Biochemist: The target is an SCP2 domain-containing protein from Betaproteobacteria.

Target sequence: MKKTTTKKVAGEETGVPAQLKALFRSFSKLAEQAGEGRPLLRGLRVAHDPTADRFVVVHAGSRVEFVLTITGDSATRHAEVECRAMDTAGATEASPIASFQFDERGVITESTVSELANEKVDITSGAWSVVAAVLWKNMHAQV

Starting minibinder: SEKEKEFEKIKKEAVKKFKEVLKNKKLSRKERQKKKLEVQDEMALKLYEKGIDVEYLLRLFKTLRAVEEEFNELESQ

Backbone model:
């Protein structure tokens, strides 16, 4: 008989995957603060998903979904975030308007917006830079 | 390039206004933080109105962050 009764229950996470999810949650909380802290982003709100693997940024009549995927093997484990515009019906665009990856330290290692590289998602300056850049891209995409 | 030229003009104005905020000893900590963000976002809006790409927006943010870091370092001497 397999040792299925040992401690690995569904939903339990430890190590790097748990750290990456904690960083994403920290990022979403910092993003929410931008609505009070940045004049450019005044009125920004964040809608959280109970599963914590996605959130939606709402600003100036636009909605952008941020979705976390944890990928790679044990040697290359990292977070990938895809940012997609949402239409008025709540459906997301097939192609992301932006995407970025971050490691277990919260450092952005790759981004479609190249100047986001090396920003940290778990500090205010980094999180607000990411949100501002994504919303900027969303506004230009709608033109 | 024309976009680089426009960026440099906006950056120069932004740095000047930002330093004025940093040097203003009459501001409380909260007032200074608010005014720093107001300057940053006023200048960001100017970039947007000129149709300048998001990479320049982020370069502006990094520039002002560096100005503040240098200012704080000199204050600690």
């Amino acid at each position: 008989m397999k040792k299925t009764t040992t401690k690995k229950v569904a939903g339990e996470e430890t190590g790097v995957p748990a750290q990456l999810k904690a960083l994403f949650r920290s990022f979403s909380k910092l993003a929410e603060q931008a609505g009070e802290g940045r004049p450019l982003l005044r009125g920004l709100r964040v809608a959280h998903d109970p599963t914590a693997d996605r959130f939606v940024v709402v600003h100036a009549g636009s909605r952008v979904e941020f979705v976390l995927t944890i990928t790679g093997d044990s040697a290359t484990r990292h977070a990938e975030v895809e940012c997609r515009a949402m239409d008025t019906a709540g459906a997301t665009e097939a192609s992301p308007i932006a995407s970025f990856q971050f490691d277990e330290r919260g450092v952005i290692t790759e981004s479609t917006v190249s100047e986001l590289a090396n920003e940290k998602v778990d500090i205010t300056s980094g999180a607000w830079s990411v949100v501002a850049a994504v919303l900027w891209k969303n506004m230009h995409a709608q033109v | 390039s024309e976009k680089e030229k426009e960026f440099e003009k906006i950056k120069k104005e932004a740095v000047k206004k930002f330093k004025e905020v940093l040097k203003n000893k009459k501001l409380s900590r909260k007032e200074r933080q608010k005014k720093k963000l107001e300057v940053q976002d006023e200048m960001a809006l100017k970039l947007y109105e000129k149709g300048i790409d998001v990479e320049y927006l982020l370069r502006l943010f990094k520039t002002l962050r560096a100005v503040e870091e240098e200012f704080n370092e000199l204050e600690s001497q």

Structural biologist: All structures and binding effects here are computed, not measured.

Biochemist: The first step is L to R at binder position 57, where leucine rests against target W136. Predicted binding: up, down or flat?

Structural biologist: Far down, with no reliable binding pose. A charge is probably unwelcome in this nonpolar spot.

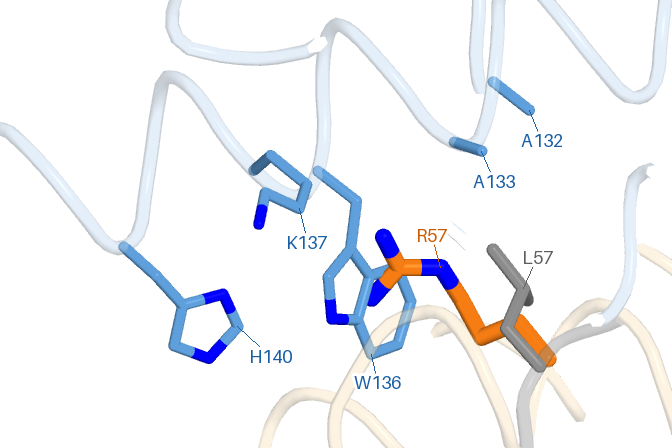
L to R at 57, overlaid on the earlier pose near W136, with the old side chain gray, the new orange and target residues blue. Throughout, dashed lines are the polar contacts of just the one model drawn; the discussion ignores those that don't recur across predictions.

Biochemist: K62 forms a salt bridge with target E115 and hydrogen-bonds to its backbone. Does K to A at position 62 strengthen predicted binding?

Structural biologist: No, it weakens sharply, and the placement becomes uncertain. Alanine can make neither bond, which likely explains it.

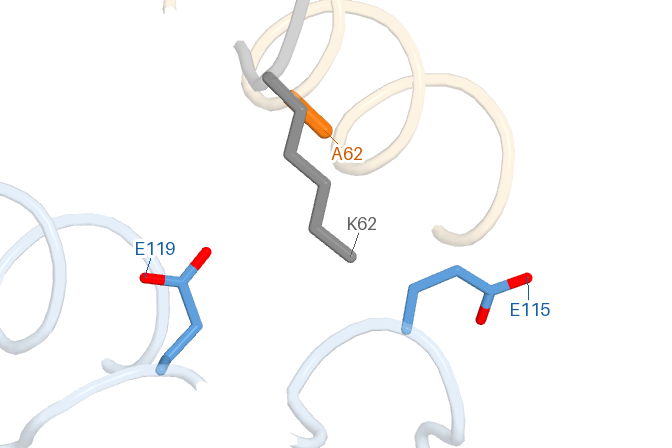
K to A at 62, with target E115 and E119.

Biochemist: L37 touches target G37, R38 and W128. Is modelled binding enhanced by L to N at position 37?

Structural biologist: No, diminished. Asparagine keeps R38 and hydrogen-bonds to the G37 backbone but loses W128, which probably prefers a larger, less polar neighbor.

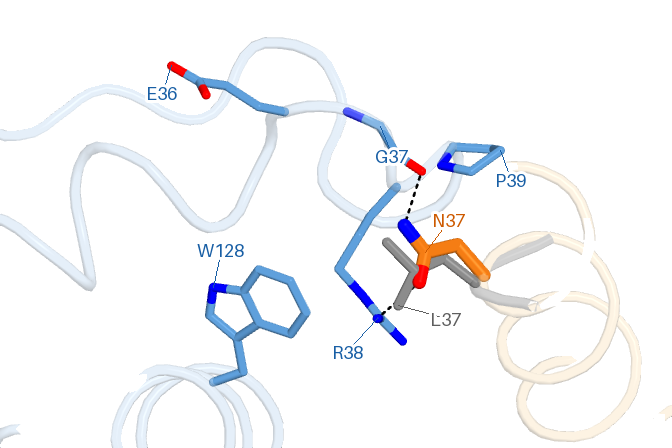
L to N at 37, with target G37, R38 and W128.

Biochemist: V54 sits against target A133, W136 and K137. Is V to L at position 54 a predicted upgrade?

Structural biologist: No, a large downgrade, without a convincing pose. The space may be too tight for leucine.

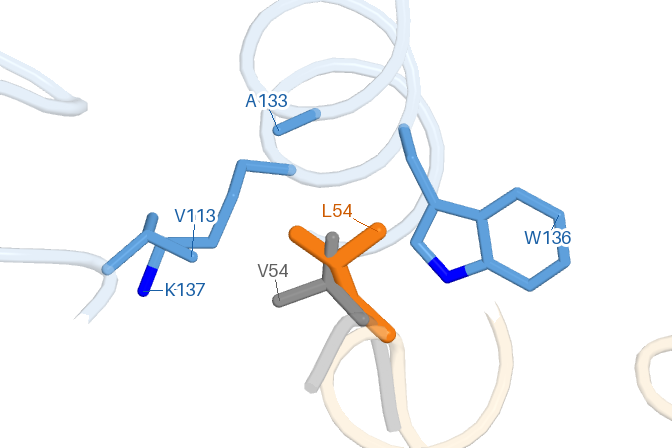
V to L at 54, with target A133, W136 and K137.

Biochemist: Suppose we have L to V at position 57, beside target W136. Is the binder expected to be poorer?

Structural biologist: Yes, much poorer, and it cannot be placed reliably. Valine is nonpolar but perhaps too short, and its branching suits helices less well.

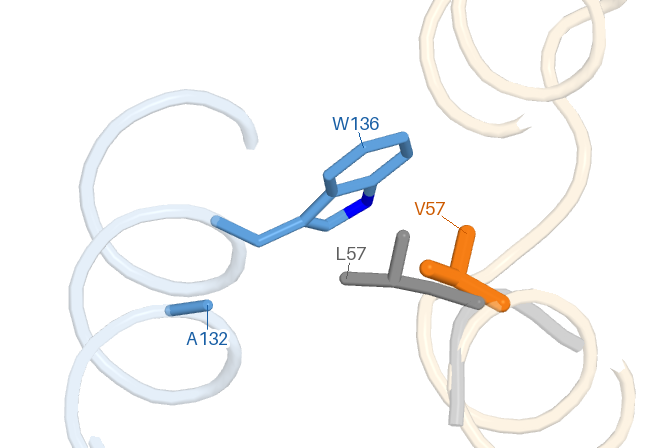
L to V at 57, with target A132 and W136.

Biochemist: The binder's loop residue I52 only grazes target W136. With I to L at position 52, is predicted binding up, down or flat?

Structural biologist: Up, making this the baseline. The L52 backbone hydrogen-bonds to W136, and binder L47 and L57 gain target W136 and A132 respectively, though binder E55 loses target V113 and S114. The benefit may come from the loop settling differently.

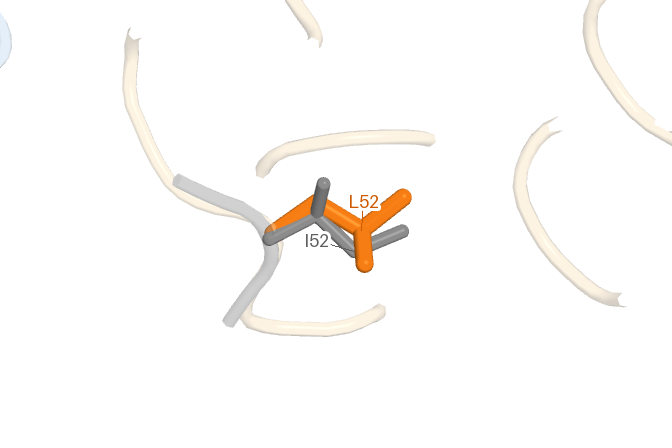
I to L at 52, with no target residue close enough to draw.

Biochemist: D41 lies against target R38, P39 and L40, with a salt bridge to R38 and a hydrogen bond to the L40 backbone. Does D to M at position 41 strengthen computed binding?

Structural biologist: No, it weakens greatly, leaving no trustworthy pose. Methionine presumably cannot replace those polar bonds.

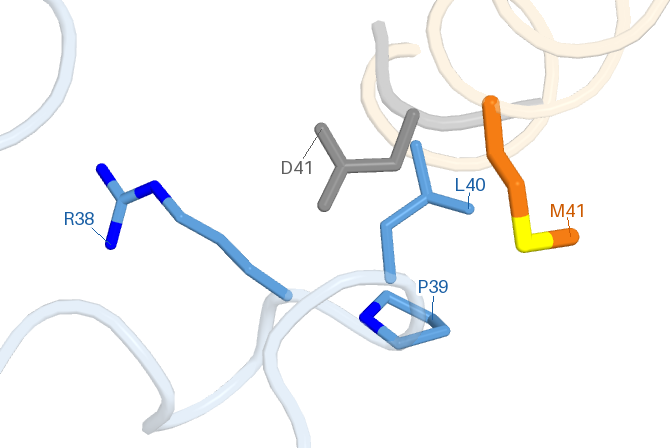
D to M at 41, with target R38, P39 and L40.

Biochemist: L57 now touches target A132 and W136. Does L to M at position 57 enhance predicted binding?

Structural biologist: Yes, and it joins the baseline. Methionine adds target A133, and binder E55 regains V113 and S114. The binder's L47 and L52 contacts with W136 go, as does its Q40 hydrogen bond to target R38. A long, flexible, uncharged chain seems to fit where arginine and valine do not.

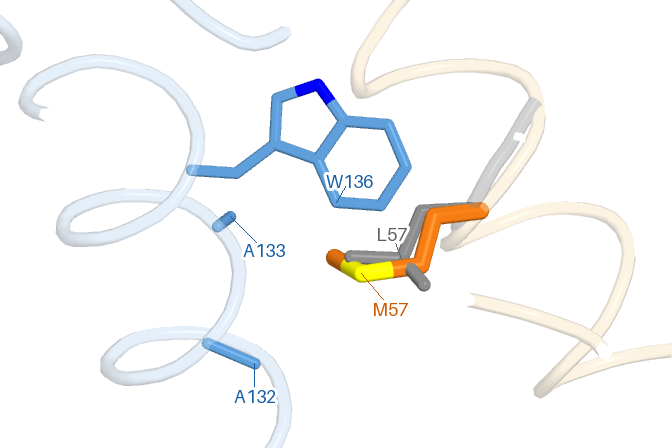
L to M at 57, with target A132, A133 and W136.

Biochemist: Next come L to Y at position 37 and F to W at position 61. Both old residues touch target R38, and L37 also meets W128. A predicted upgrade?

Structural biologist: Yes, and both carry forward. Y37 keeps the same partners, W61 adds target L40 and A132, and binder Q40 bonds to R38 again. Larger rings may cover this patch better, but neither mutation can be credited alone.

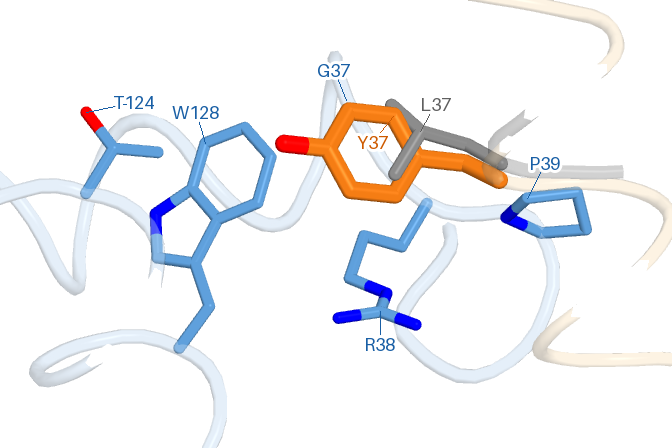
L to Y at 37, with target R38 and W128.

Biochemist: L58 contacts target E115, L116, S129 and A133. Suppose it is L to I at position 58. Is predicted binding poorer?

Structural biologist: No, about as good, so the baseline stays. Isoleucine loses A133, while binder W61 picks up S129. Similar size and greasiness apparently suffice.

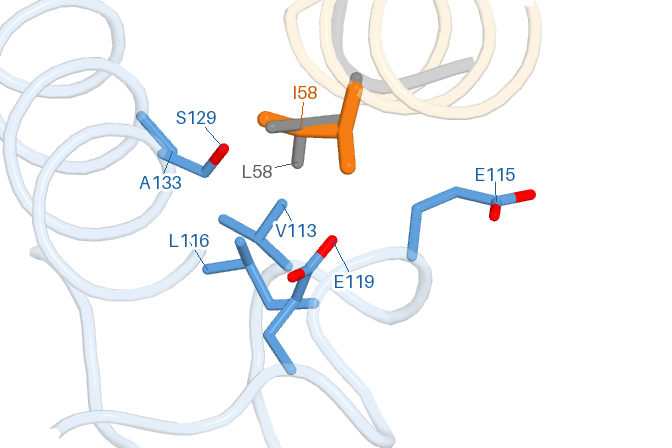
L to I at 58, with target L116, S129 and A133.

Biochemist: L45 leans on target L40. After L to V at position 45, is modelled binding up, down or flat?

Structural biologist: Flat, and leucine stays. Valine hardly reaches L40, suggesting that contact matters little.

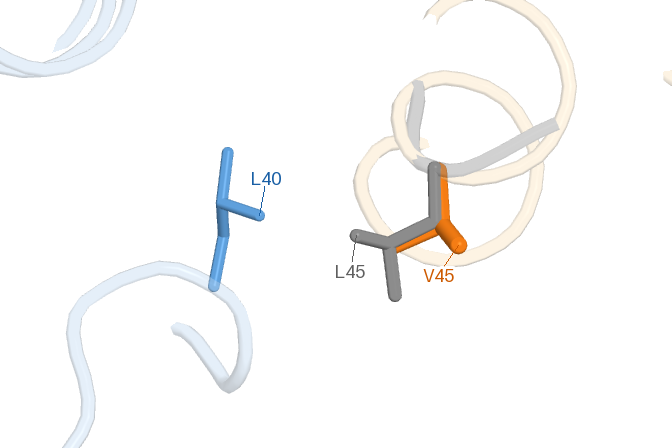
L to V at 45, with target L40.

Biochemist: Y48 lies on target W136 and M139, and K62 bonds to target E115. Does Y to G at position 48, with K to A at position 62, strengthen predicted binding?

Structural biologist: No, it weakens. Glycine only brushes W136, alanine has no lasting contact, and binder E55 loses target V113 and S114. Either the missing ring or the missing charge could be responsible.

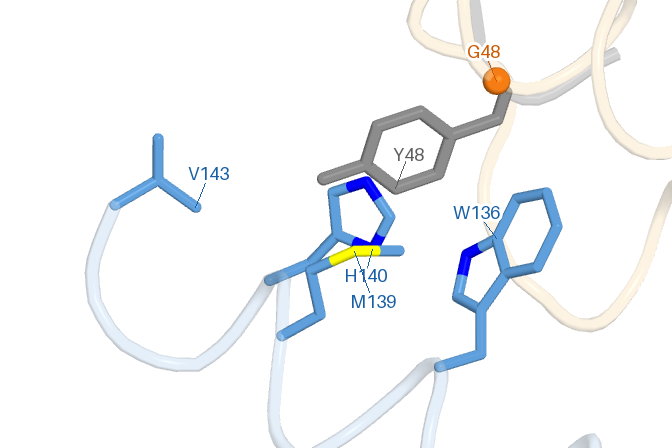
Y to G at 48, with target W136 and M139.

Biochemist: Back to L58, set among target E115, L116, S129 and A133. Is computed binding enhanced by L to K at position 58?

Structural biologist: No, greatly diminished, with no dependable pose. Despite E115 nearby, lysine probably buries its charge where leucine and isoleucine fit comfortably.

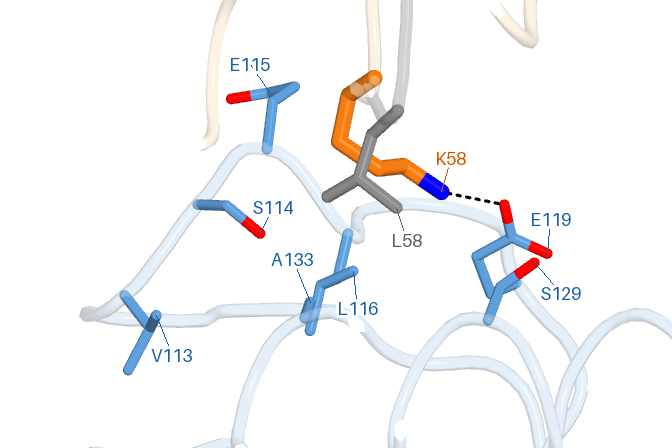
L to K at 58, with target E115, L116 and A133.

Biochemist: Is K to A at position 62, alone, a predicted upgrade on this baseline? The lysine still holds target E115.

Structural biologist: No, a downgrade, though milder than in the starting design. Alanine makes no stable contact and binder E55 again loses target V113 and S114, while binder D53 gains a hydrogen bond to target W136. The lysine likely steadies this region. Since removing it is costly by itself, the contribution of Y48 remains unclear.

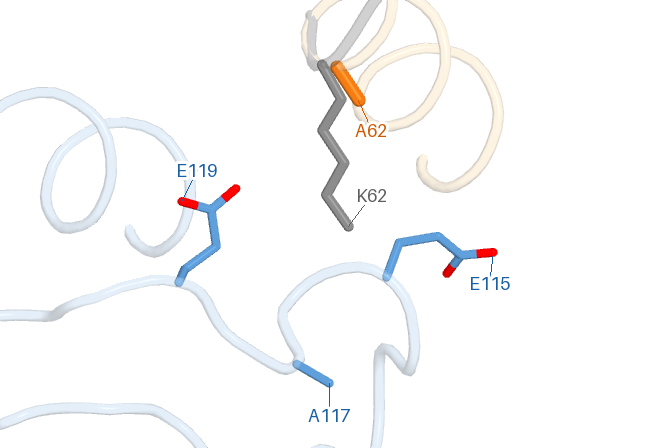
K to A at 62, with target E115 and E119.

Biochemist: E55 touches target V113 and hydrogen-bonds to S114 and the backbones of S114 and E115, but sits near E115's like charge. Suppose we take E to V at position 55. Poorer, by prediction?

Structural biologist: Yes, poorer. Valine merely touches E115, and binder L45 and V54 lose target L40 and V113 respectively. The hydrogen bonds seem to outweigh the repulsion.

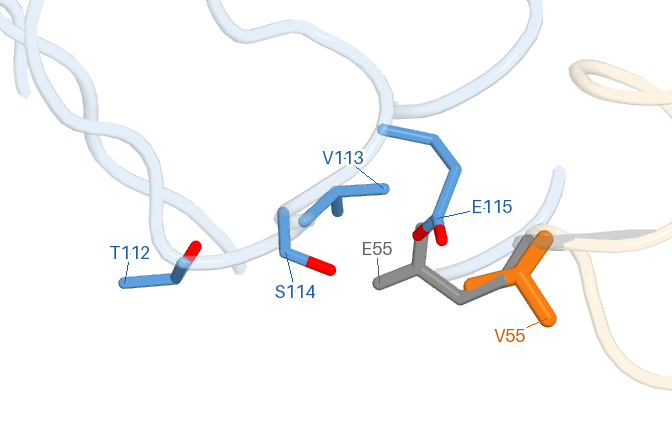
E to V at 55, with target S114 and E115.

Biochemist: Now D to N at position 53, which skims target W136, with E to H at position 55, from that same hydrogen-bond network. Predicted binding up, down or flat?

Structural biologist: Down. N53 only brushes target W136 and H140. H55 touches V113 and bonds to E115 but loses S114, and binder V54, L58 and R59 shed contacts. Losing S114 would fit the valine result, though the two mutations are not separated.

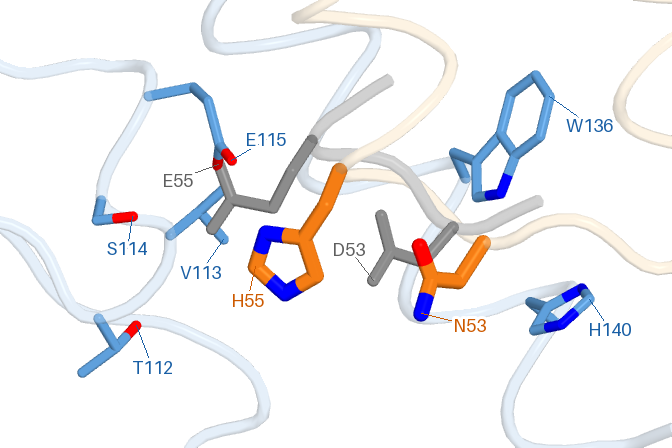
E to H at 55 and D to N at 53, with target S114, E115 and W136.

Biochemist: D41 bonds to target R38 and L40, while A44 scarcely meets target W136. Does D to M at position 41, with A to F at position 44, strengthen predicted binding?

Structural biologist: No, it weakens severely, and no credible pose emerges. The methionine was already damaging alone, so we learn only that phenylalanine does not rescue it.

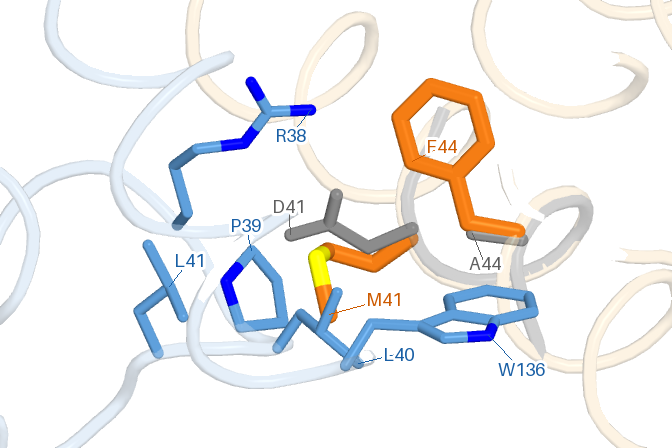
D to M at 41 and A to F at 44, overlaid on the earlier pose near target R38, L40 and W136.

Biochemist: Which design comes out best?

Structural biologist: The one carrying L52, M57, Y37 and W61. It has a confidently modelled interface and is predicted to bind far better than the start.

Final sequence: SEKEKEFEKIKKEAVKKFKEVLKNKKLSRKERQKKKYEVQDEMALKLYEKGLDVEYMLRLWKTLRAVEEEFNELESQ

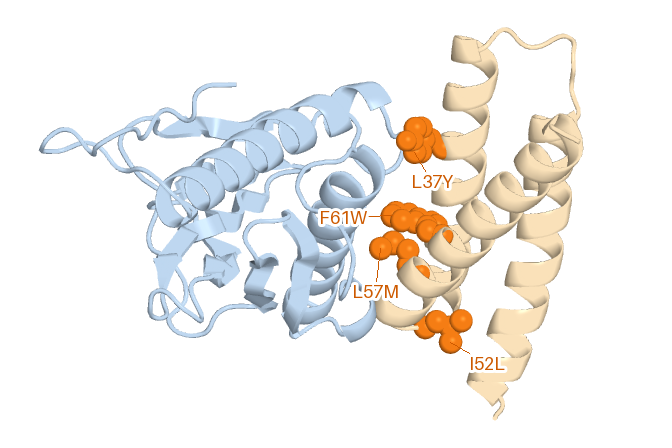
The final complex, target pale blue and binder pale orange, with side chains that differ from the start as orange spheres.

Biochemist: So what does this target want from a binder?

Structural biologist: The predictions favor a nonpolar core against target A133 and W136 and their neighbors: compact valine at binder position 54, flexible methionine at 57, and leucine or isoleucine at 58. They also favor leucine at loop position 52 and, as a pair, Y37 and W61 around target R38.

Polar anchors flank that core: binder D41 for target R38 and the L40 backbone, E55 for target S114 and the E115 backbone, and K62 for target E115. Position 45 tolerates valine. The predictions argue against removing those anchors, putting positive charge at 57 or 58, or using leucine at 54, valine at 57 or asparagine at 37.